# Shaping a minibinder against an N-acetyltransferase domain

The target is an N-acetyltransferase domain-containing protein, and the sequence used here may be one domain of it. Its binding site spans helices, strands and loops, mixing lysines and arginines with aromatic and aliphatic side chains.

Target sequence: MKIRLAAAKDAENVAKIIKRHSQTDYMGYVTFKDTYIRDKMKRNNFFFVALTKDAGASSASEIIVGCIRASIVDIDLAEIRTLCVDEGQREKGIATDLLQTALEFLKKKKMRKIVTRSKADNTVAISLFKKMGFEKEGYFKEHYRKGIDVVQLAKFV

Starting minibinder, 63 residues: SKNSLAEDYDMLADLIKYLDSLAKKSGTGKLTDEELDAAVEYKGPFFDDESKENIKKGWKKDQ

Predicted starting complex, target first:
């Protein structure tokens, strides 16, 4: 397992992993074209990818099995916007490793505060962020859609 | 399982508010398919085609 910063050449595969983790009910989660991902890479957005060897291909092939998006949104404020890990991965530490990598990067960038938002009922994600030193700082009733509450978590660096 | 923790909810919320505003201005609370398509292309050009269709279907269902 290898984690690295994504480059412009990765934009299609980053868009694909985000898409396969989008919900497909009612509205689902939004998913974007590779041109959006490439554009965001130019605008203080840093995508880290987890790579594994493709078991059915040559030993040189690597496939993206996880992604996280770190966004610098002000002088010393950052966001974690997307954390996706493919199902069936044996090592459950991939999400932790991606988040740790993003947090170390943002610390090196001198961020004071890092925030993330999650659906209030996503207890697995909330638990992961709390374990990584985030604390709940906001609750938004029906913020985007009727019946769907959102929590905001924060970590002070 | 789904671990997408920090979605770009702001872009979707802005689009939904825009659609609601247009429907209110029409006086009917509704948009024609052509108006809806144009509005989604204007405010959501970076969504992929499947996402645009899901957004339109979901917005209509909520009306």
């Amino acid at each position: 397992m290898k984690i690295r910063l994504a480059a412009a050449k990765d934009a299609e595969n980053v868009a694909k992993i985000i898409k396969r983790h989008s919900q497909t009910d009612y509205m689902g989660y939004v998913t974007f074209k590779d041109t959006y991902i490439r554009d965001k890479m130019k605008r203080n957005n840093f995508f880290f990818v987890a790579l594994t060897k493709d078991a059915g291909a040559s030993s040189a092939s690597e496939i993206i099995v996880g992604c996280i998006r770190a966004s610098i949104v002000d002088i010393d404020l950052a966001e974690i916007r997307t954390l996706c890990v493919d199902e069936g991965q044996r090592e459950k530490g991939i999400a932790t490793d991606l988040l740790q990598t993003a947090l170390e990067f943002l610390k090196k960038k001198k961020m004071r505060k890092i925030v993330t938002r999650s659906k209030a009922d996503n207890t697995v994600a909330i638990s992961l962020f709390k374990k990584m030193g985030f604390e709940k700082e906001g609750y938004f009733k029906e913020h985007y859609r009727k019946g769907i509450d959102v929590v905001q978590l924060a970590k002070f660096v | 399982s789904k671990n997408s923790l920090a979605e770009d909810y702001d872009m979707l919320a802005d689009l939904i508010k825009y659609l609601d505003s247009l429907a209110k201005k029409s006086g009917t609370g509704k948009l024609t398919d052509e108006e809806l398509d144009a509005a989604v292309e204007y405010k959501g050009p970076f969504f992929d085609d499947e996402s645009k269709e899901n957004i339109k279907k979901g917005w209509k269902k909520d009306q």

All structures and effects described here come from computation rather than experiment. Each mutant is compared with the parent sequence, meaning the best design so far.

## The binder's loops and first helix

The first mutant, Asn3 to Val with Asp48 to Lys, is predicted to bind more weakly than the starting design. One loop loses a polar amide and another has a charge reversed. Neither design can be placed reliably on the target, so contacts offer no explanation.

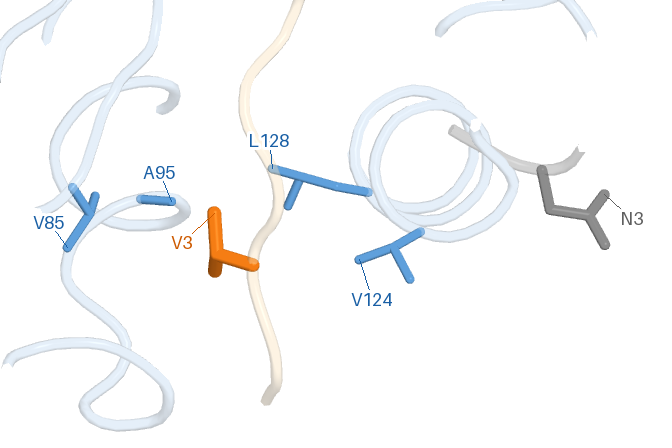
Asn3 to Val near target Val85, Ala95 and Val124, with the old binder laid onto the new pose, the old side chain gray, the new one orange and target residues blue. Only one of the repeated predictions is pictured each time, with dashes for its possible hydrogen bonds; some don't hold up in repeat predictions, and the text doesn't count them.

Changing Leu5 to Arg and Met11 to Phe is predicted to weaken binding. The N-terminal loop gains a charge and the first helix an aromatic ring, but the binder's position remains too uncertain to interpret either.

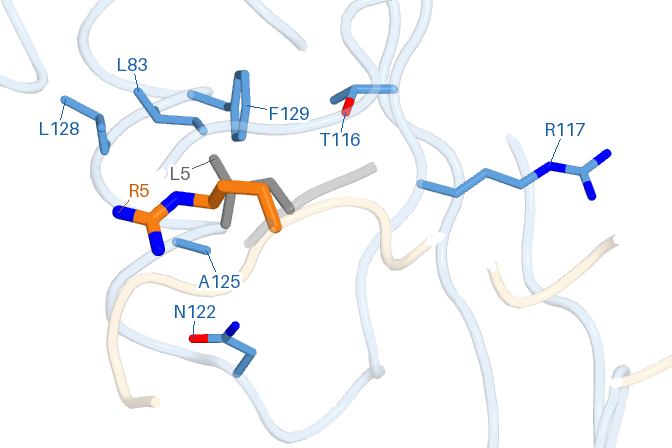
Leu5 to Arg, with target Leu83, Asn122 and Ala125.

With Ala6 to Val and Phe46 to Trp, the binder is predicted to bind more tightly. A defined binding mode emerges: Trp46 rests against target Phe32 and Tyr36 and shares a backbone hydrogen bond with target Lys33, while Val6 grazes target Arg81 and Arg117. The larger indole ring may anchor the binder on this aromatic patch, though neither substitution is tested alone. Both enter the parent sequence.

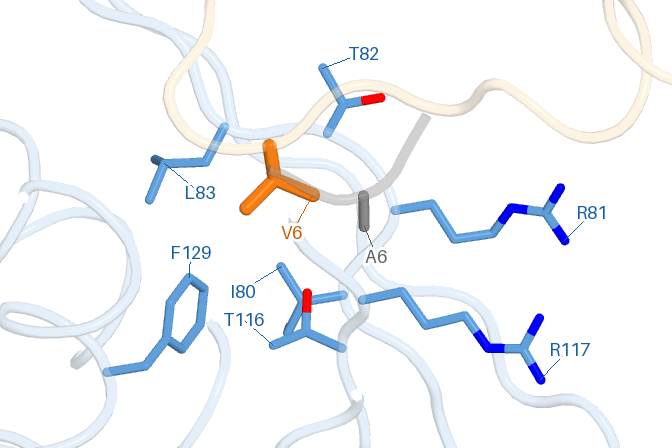
Ala6 to Val, with target Arg81, Leu83, Arg117 and Phe129.

Val6 to Lys together with Tyr9 to Trp is predicted to weaken binding. In the parent sequence, Tyr9 lies against target Lys119 and Tyr144 and hydrogen-bonds to that lysine, whereas the mutant has no dependable placement. Losing the hydroxyl could matter, as could putting a positive charge near target Arg81 and Arg117.

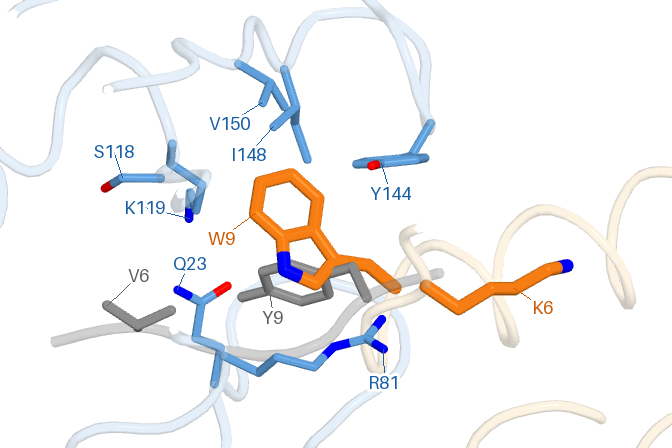
Tyr9 to Trp and Val6 to Lys, with target Arg81, Lys119 and Tyr144.

A mutant carrying Asp8 to Trp and Pro45 to Tyr is predicted to bind more weakly. Beforehand, Asp8 brushes target Arg69 and Thr82, and the Pro45 backbone hydrogen-bonds to target Lys33. Afterwards the binding mode is unclear, perhaps because bulky rings replace both an acid suited to basic surroundings and a loop-stiffening proline.

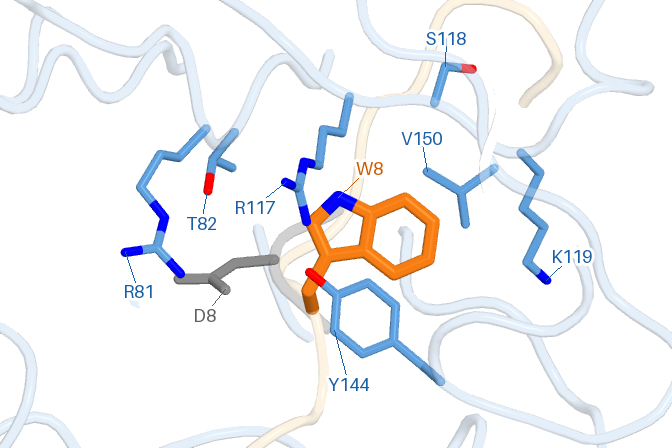
Asp8 to Trp, with target Arg81, Thr82 and Arg117.

## The N-terminal loop and its surroundings

Asn3 to Lys with Glu7 to Gln is predicted to strengthen binding greatly. Asn3 only skims target His21, but Lys3 leans on target Gln23, forms a salt bridge with Asp25 and hydrogen-bonds through its backbone to Arg90, despite the like charge of target Lys119 nearby. Gln7 trades a glancing contact with target Arg81 for packing against target Ser22 and a hydrogen bond to its backbone.

Binder Lys2 and Leu12 also gain contacts, suggesting that the pair seats the binder better along this target loop. Both substitutions are carried forward.

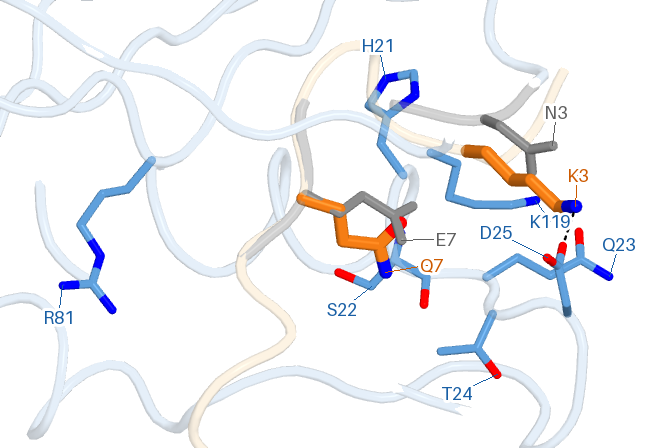
Asn3 to Lys and Glu7 to Gln, with target Ser22, Gln23, Asp25 and Lys119.

Combining Ser1 to Tyr with Met11 to Glu gives a mutant predicted to bind more weakly. The Ser1 backbone hydrogen-bonds to target Glu87 and Arg90, whereas Tyr1 makes only faint contact. Glu11 keeps methionine's packing on target Phe32, hydrogen-bonds to Tyr36 and forms a salt bridge with Arg81. Those gains may be outweighed by loosening of the N-terminal loop, where binder Lys2 and Gln7 also lose contacts.

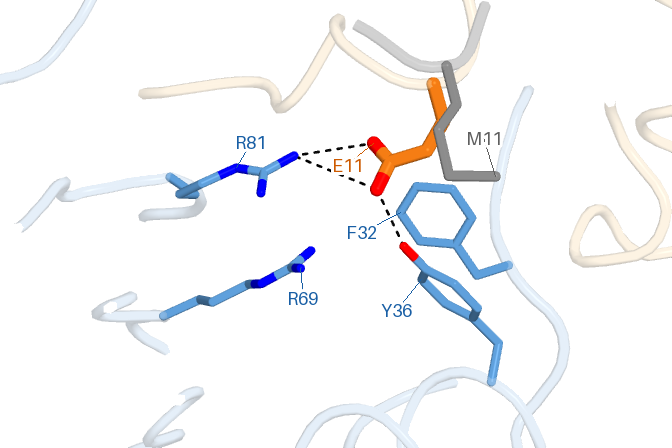
Met11 to Glu, with target Phe32, Tyr36, Arg69 and Arg81.

Ser1 to Gln plus Lys3 to Asn is predicted to weaken binding sharply. Position 1 loses its hydrogen bonds, and the shorter, neutral Asn3 gives up the salt bridge to target Asp25. Binder Lys2 also releases target Gln23 and Tyr29, which suggests that these neighbours attach as a unit.

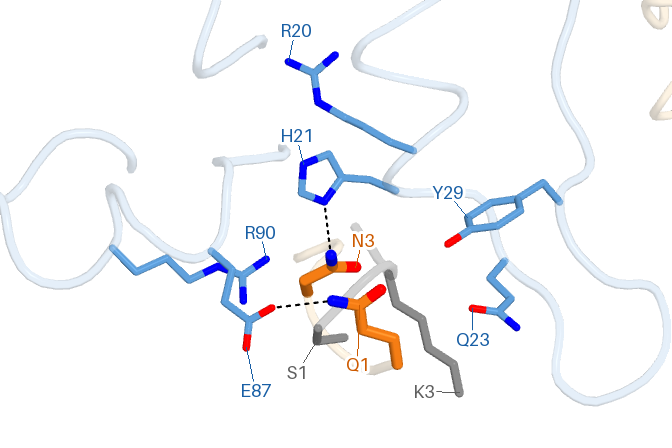
Lys3 to Asn and Ser1 to Gln near target His21, Glu87 and Arg90, with the old binder laid onto the new pose.

The triple mutant Ser1 to Tyr, Met11 to Glu and Ile16 to Val is predicted to bind much more weakly. Glu11 again pairs with target Arg81, and Tyr1 again lacks the hydrogen bonds of Ser1. The smaller Val16 scarcely reaches target Met27, against which isoleucine packs. Only Val16 distinguishes this from the earlier Tyr1 and Glu11 mutant, so it appears to deepen the predicted loss.

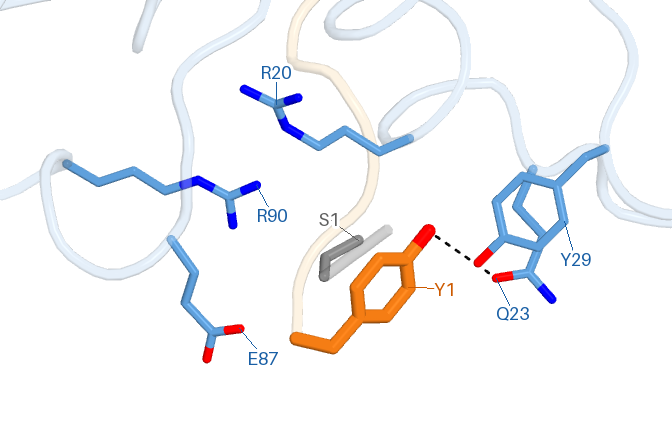
Ser1 to Tyr, with target Arg20, Glu87 and Arg90.

## Contacts around target His21, Leu83 and Glu87

Changing Ser1 to Lys and Leu5 to Met is predicted to weaken binding substantially. Met5 preserves leucine's packing on target Leu83 and Ala125, along with its backbone hydrogen bonds. The trouble may lie nearer the terminus, where Lys1 hardly meets target Glu87, binder Lys2 loses its bond to target Gln23, and binder Lys3 loses its salt bridge.

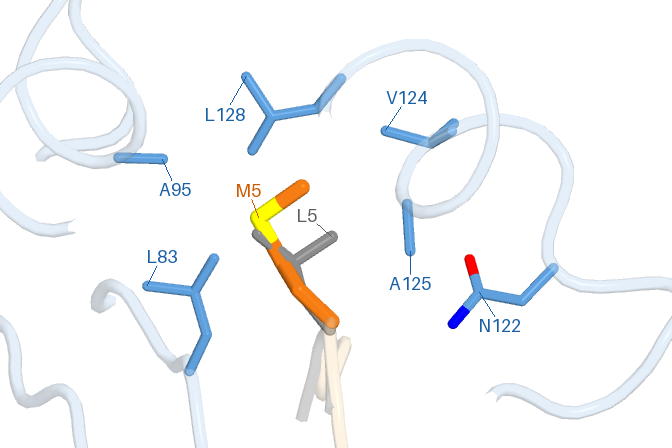
Leu5 to Met, with target Leu83, Asn122 and Ala125.

With Leu5 to His, Val6 to Ser and Trp59 to Thr, the binder is predicted to bind far more weakly. In the parent sequence, Leu5 and Val6 pair with the backbone of target Leu83 and cover a patch including Leu83, Ala125 and Phe129, while Trp59 just brushes target Met27. The mutant cannot be placed reliably. Polar side chains probably suit that hydrophobic patch poorly, although losing Trp59 could also disturb the binder's fold.

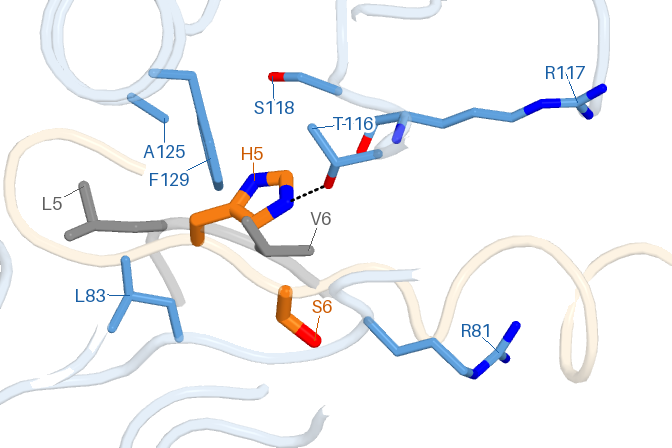
Leu5 to His and Val6 to Ser, with target Leu83, Ala125 and Phe129.

Ser1 to Tyr with Ile16 to Val is predicted to weaken binding markedly. This time Val16 stays packed against target Met27, so local contacts do not fully explain its apparent cost. Position 1 again loses its hydrogen bonds, and binder Lys2 and Lys3 both lose contacts with target Gln23.

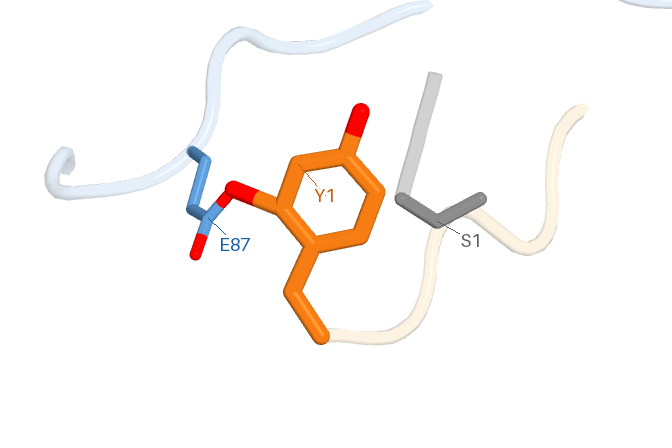
Ser1 to Tyr near target Glu87, with the old binder laid onto the new pose.

The mutant with Ser4 to Ala and Gln7 to Glu is predicted to bind much more weakly. Ala4 retains the backbone pairing with target His21 but lacks serine's side-chain hydrogen bond. Glu7 leaves target Ser22 for a marginal contact with Arg81. Glutamine's amide can donate a hydrogen bond and a carboxylate cannot, which may explain that shift.

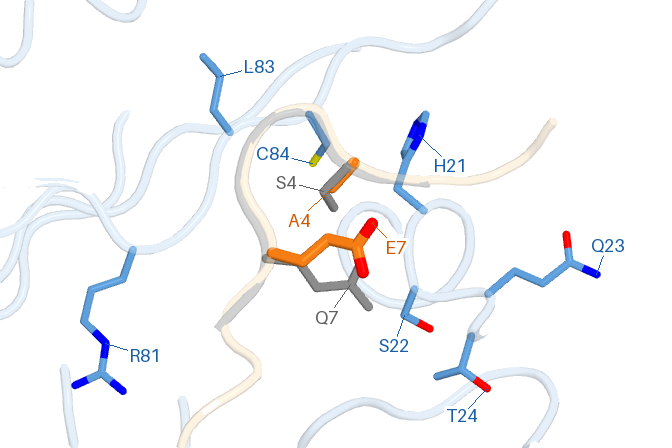
Gln7 to Glu and Ser4 to Ala, with target His21, Ser22 and Arg81.

## The polar rim and the adjoining hydrophobic patches

Gln7 to Tyr alongside Asp48 to Gln is predicted to weaken binding greatly. In the parent sequence, Gln7 fits against target Ser22 and Asp48 forms a salt bridge with target Lys19. No trustworthy arrangement emerges for the mutant, so crowding by the ring and loss of the charge both remain possible causes.

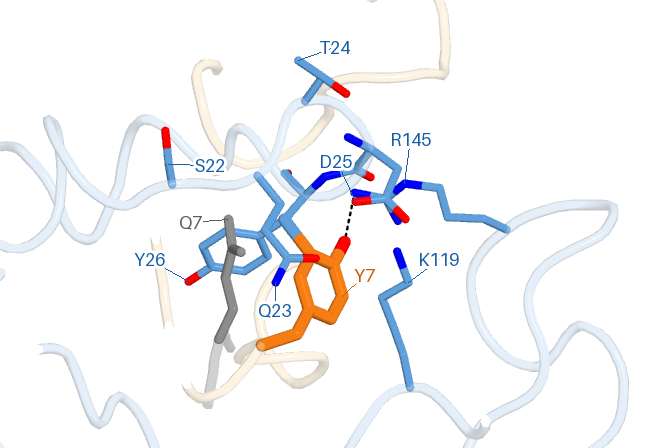
Gln7 to Tyr, with target Ser22, Gln23 and Tyr26.

Together, Ser4 to Ala, Met11 to Glu and Ala13 to Met are predicted to strengthen binding. Ala4 keeps its backbone bond to target His21 and now nestles against target Cys84. Glu11 still packs against target Phe32, with a hydrogen bond to Tyr36 and a salt bridge to Arg81. Met13 contacts target Tyr144, as alanine does, but offers more nonpolar surface.

All three join the parent sequence, and none can be credited alone. Ala4 and Glu11 both appear in earlier rejected mutants, showing that a setback need not condemn every substitution in it.

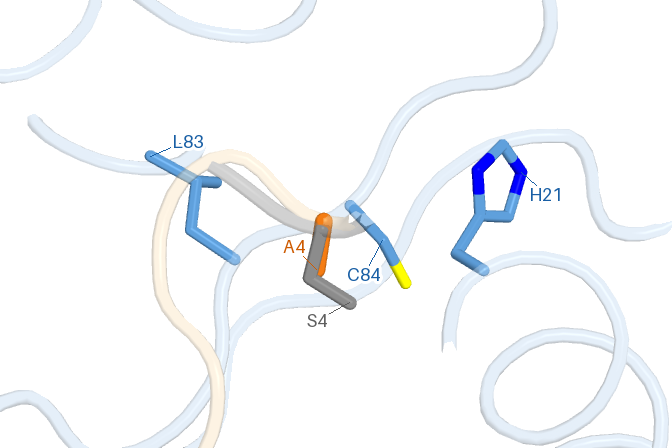
Ser4 to Ala, with target His21, Leu83 and Cys84.

A mutant with Leu5 to His and Asp62 to Met is predicted to bind more weakly. His5 contacts target Cys84 but gives up both packing and backbone pairing with target Leu83, and binder Ser1 and Lys2 lose backbone hydrogen bonds. Met62 exchanges a salt bridge with target Arg145 for contact with target Met27. Either trade could be responsible, and neither is kept.

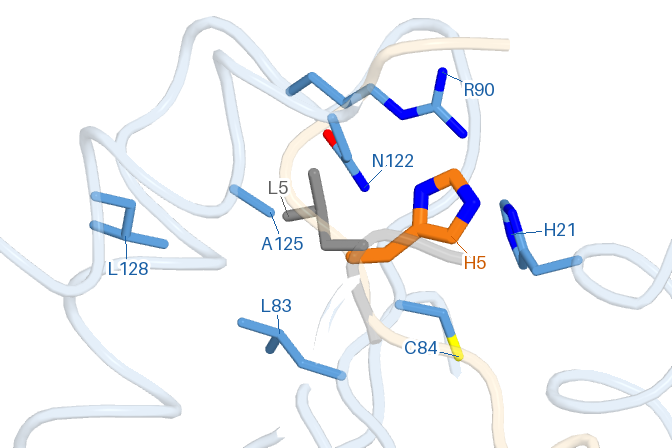
Leu5 to His, with target Leu83, Cys84 and Asn122.

## The interface as a whole

The best design carries Asn3 to Lys, Ser4 to Ala, Ala6 to Val, Glu7 to Gln, Met11 to Glu, Ala13 to Met and Phe46 to Trp. It is predicted to bind far more tightly than the starting design, with a confidently modelled interface.

Final sequence: SKKALVQDYDELMDLIKYLDSLAKKSGTGKLTDEELDAAVEYKGPWFDDESKENIKKGWKKDQ

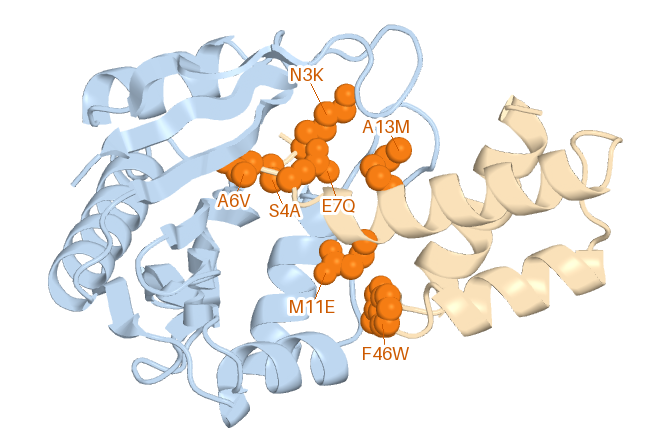
The final complex, with the target pale blue, the binder pale orange and side chains that differ from the start as orange spheres.

The predictions favor an N-terminal loop whose backbone pairs with target His21 through Gln23, Arg81 and Leu83. They prefer a small serine at binder position 1, lysine at 3 facing target Asp25, aliphatic side chains at 5 and 6, and a neutral amide at 7. Farther along, they favor a large aromatic at 46 against target Phe32 and Tyr36, nonpolar side chains at 13 and 16, and acids at 8, 11, 48 and 62 opposite the target's basic residues.

They disfavor larger residues at position 1, polar ones at 5 and 6, glutamate or tyrosine at 7, valine at 16, and removal of those acids. Because the substitutions come in combinations, these preferences are inferences, and a promising new contact should always be weighed against what the N-terminal loop loses.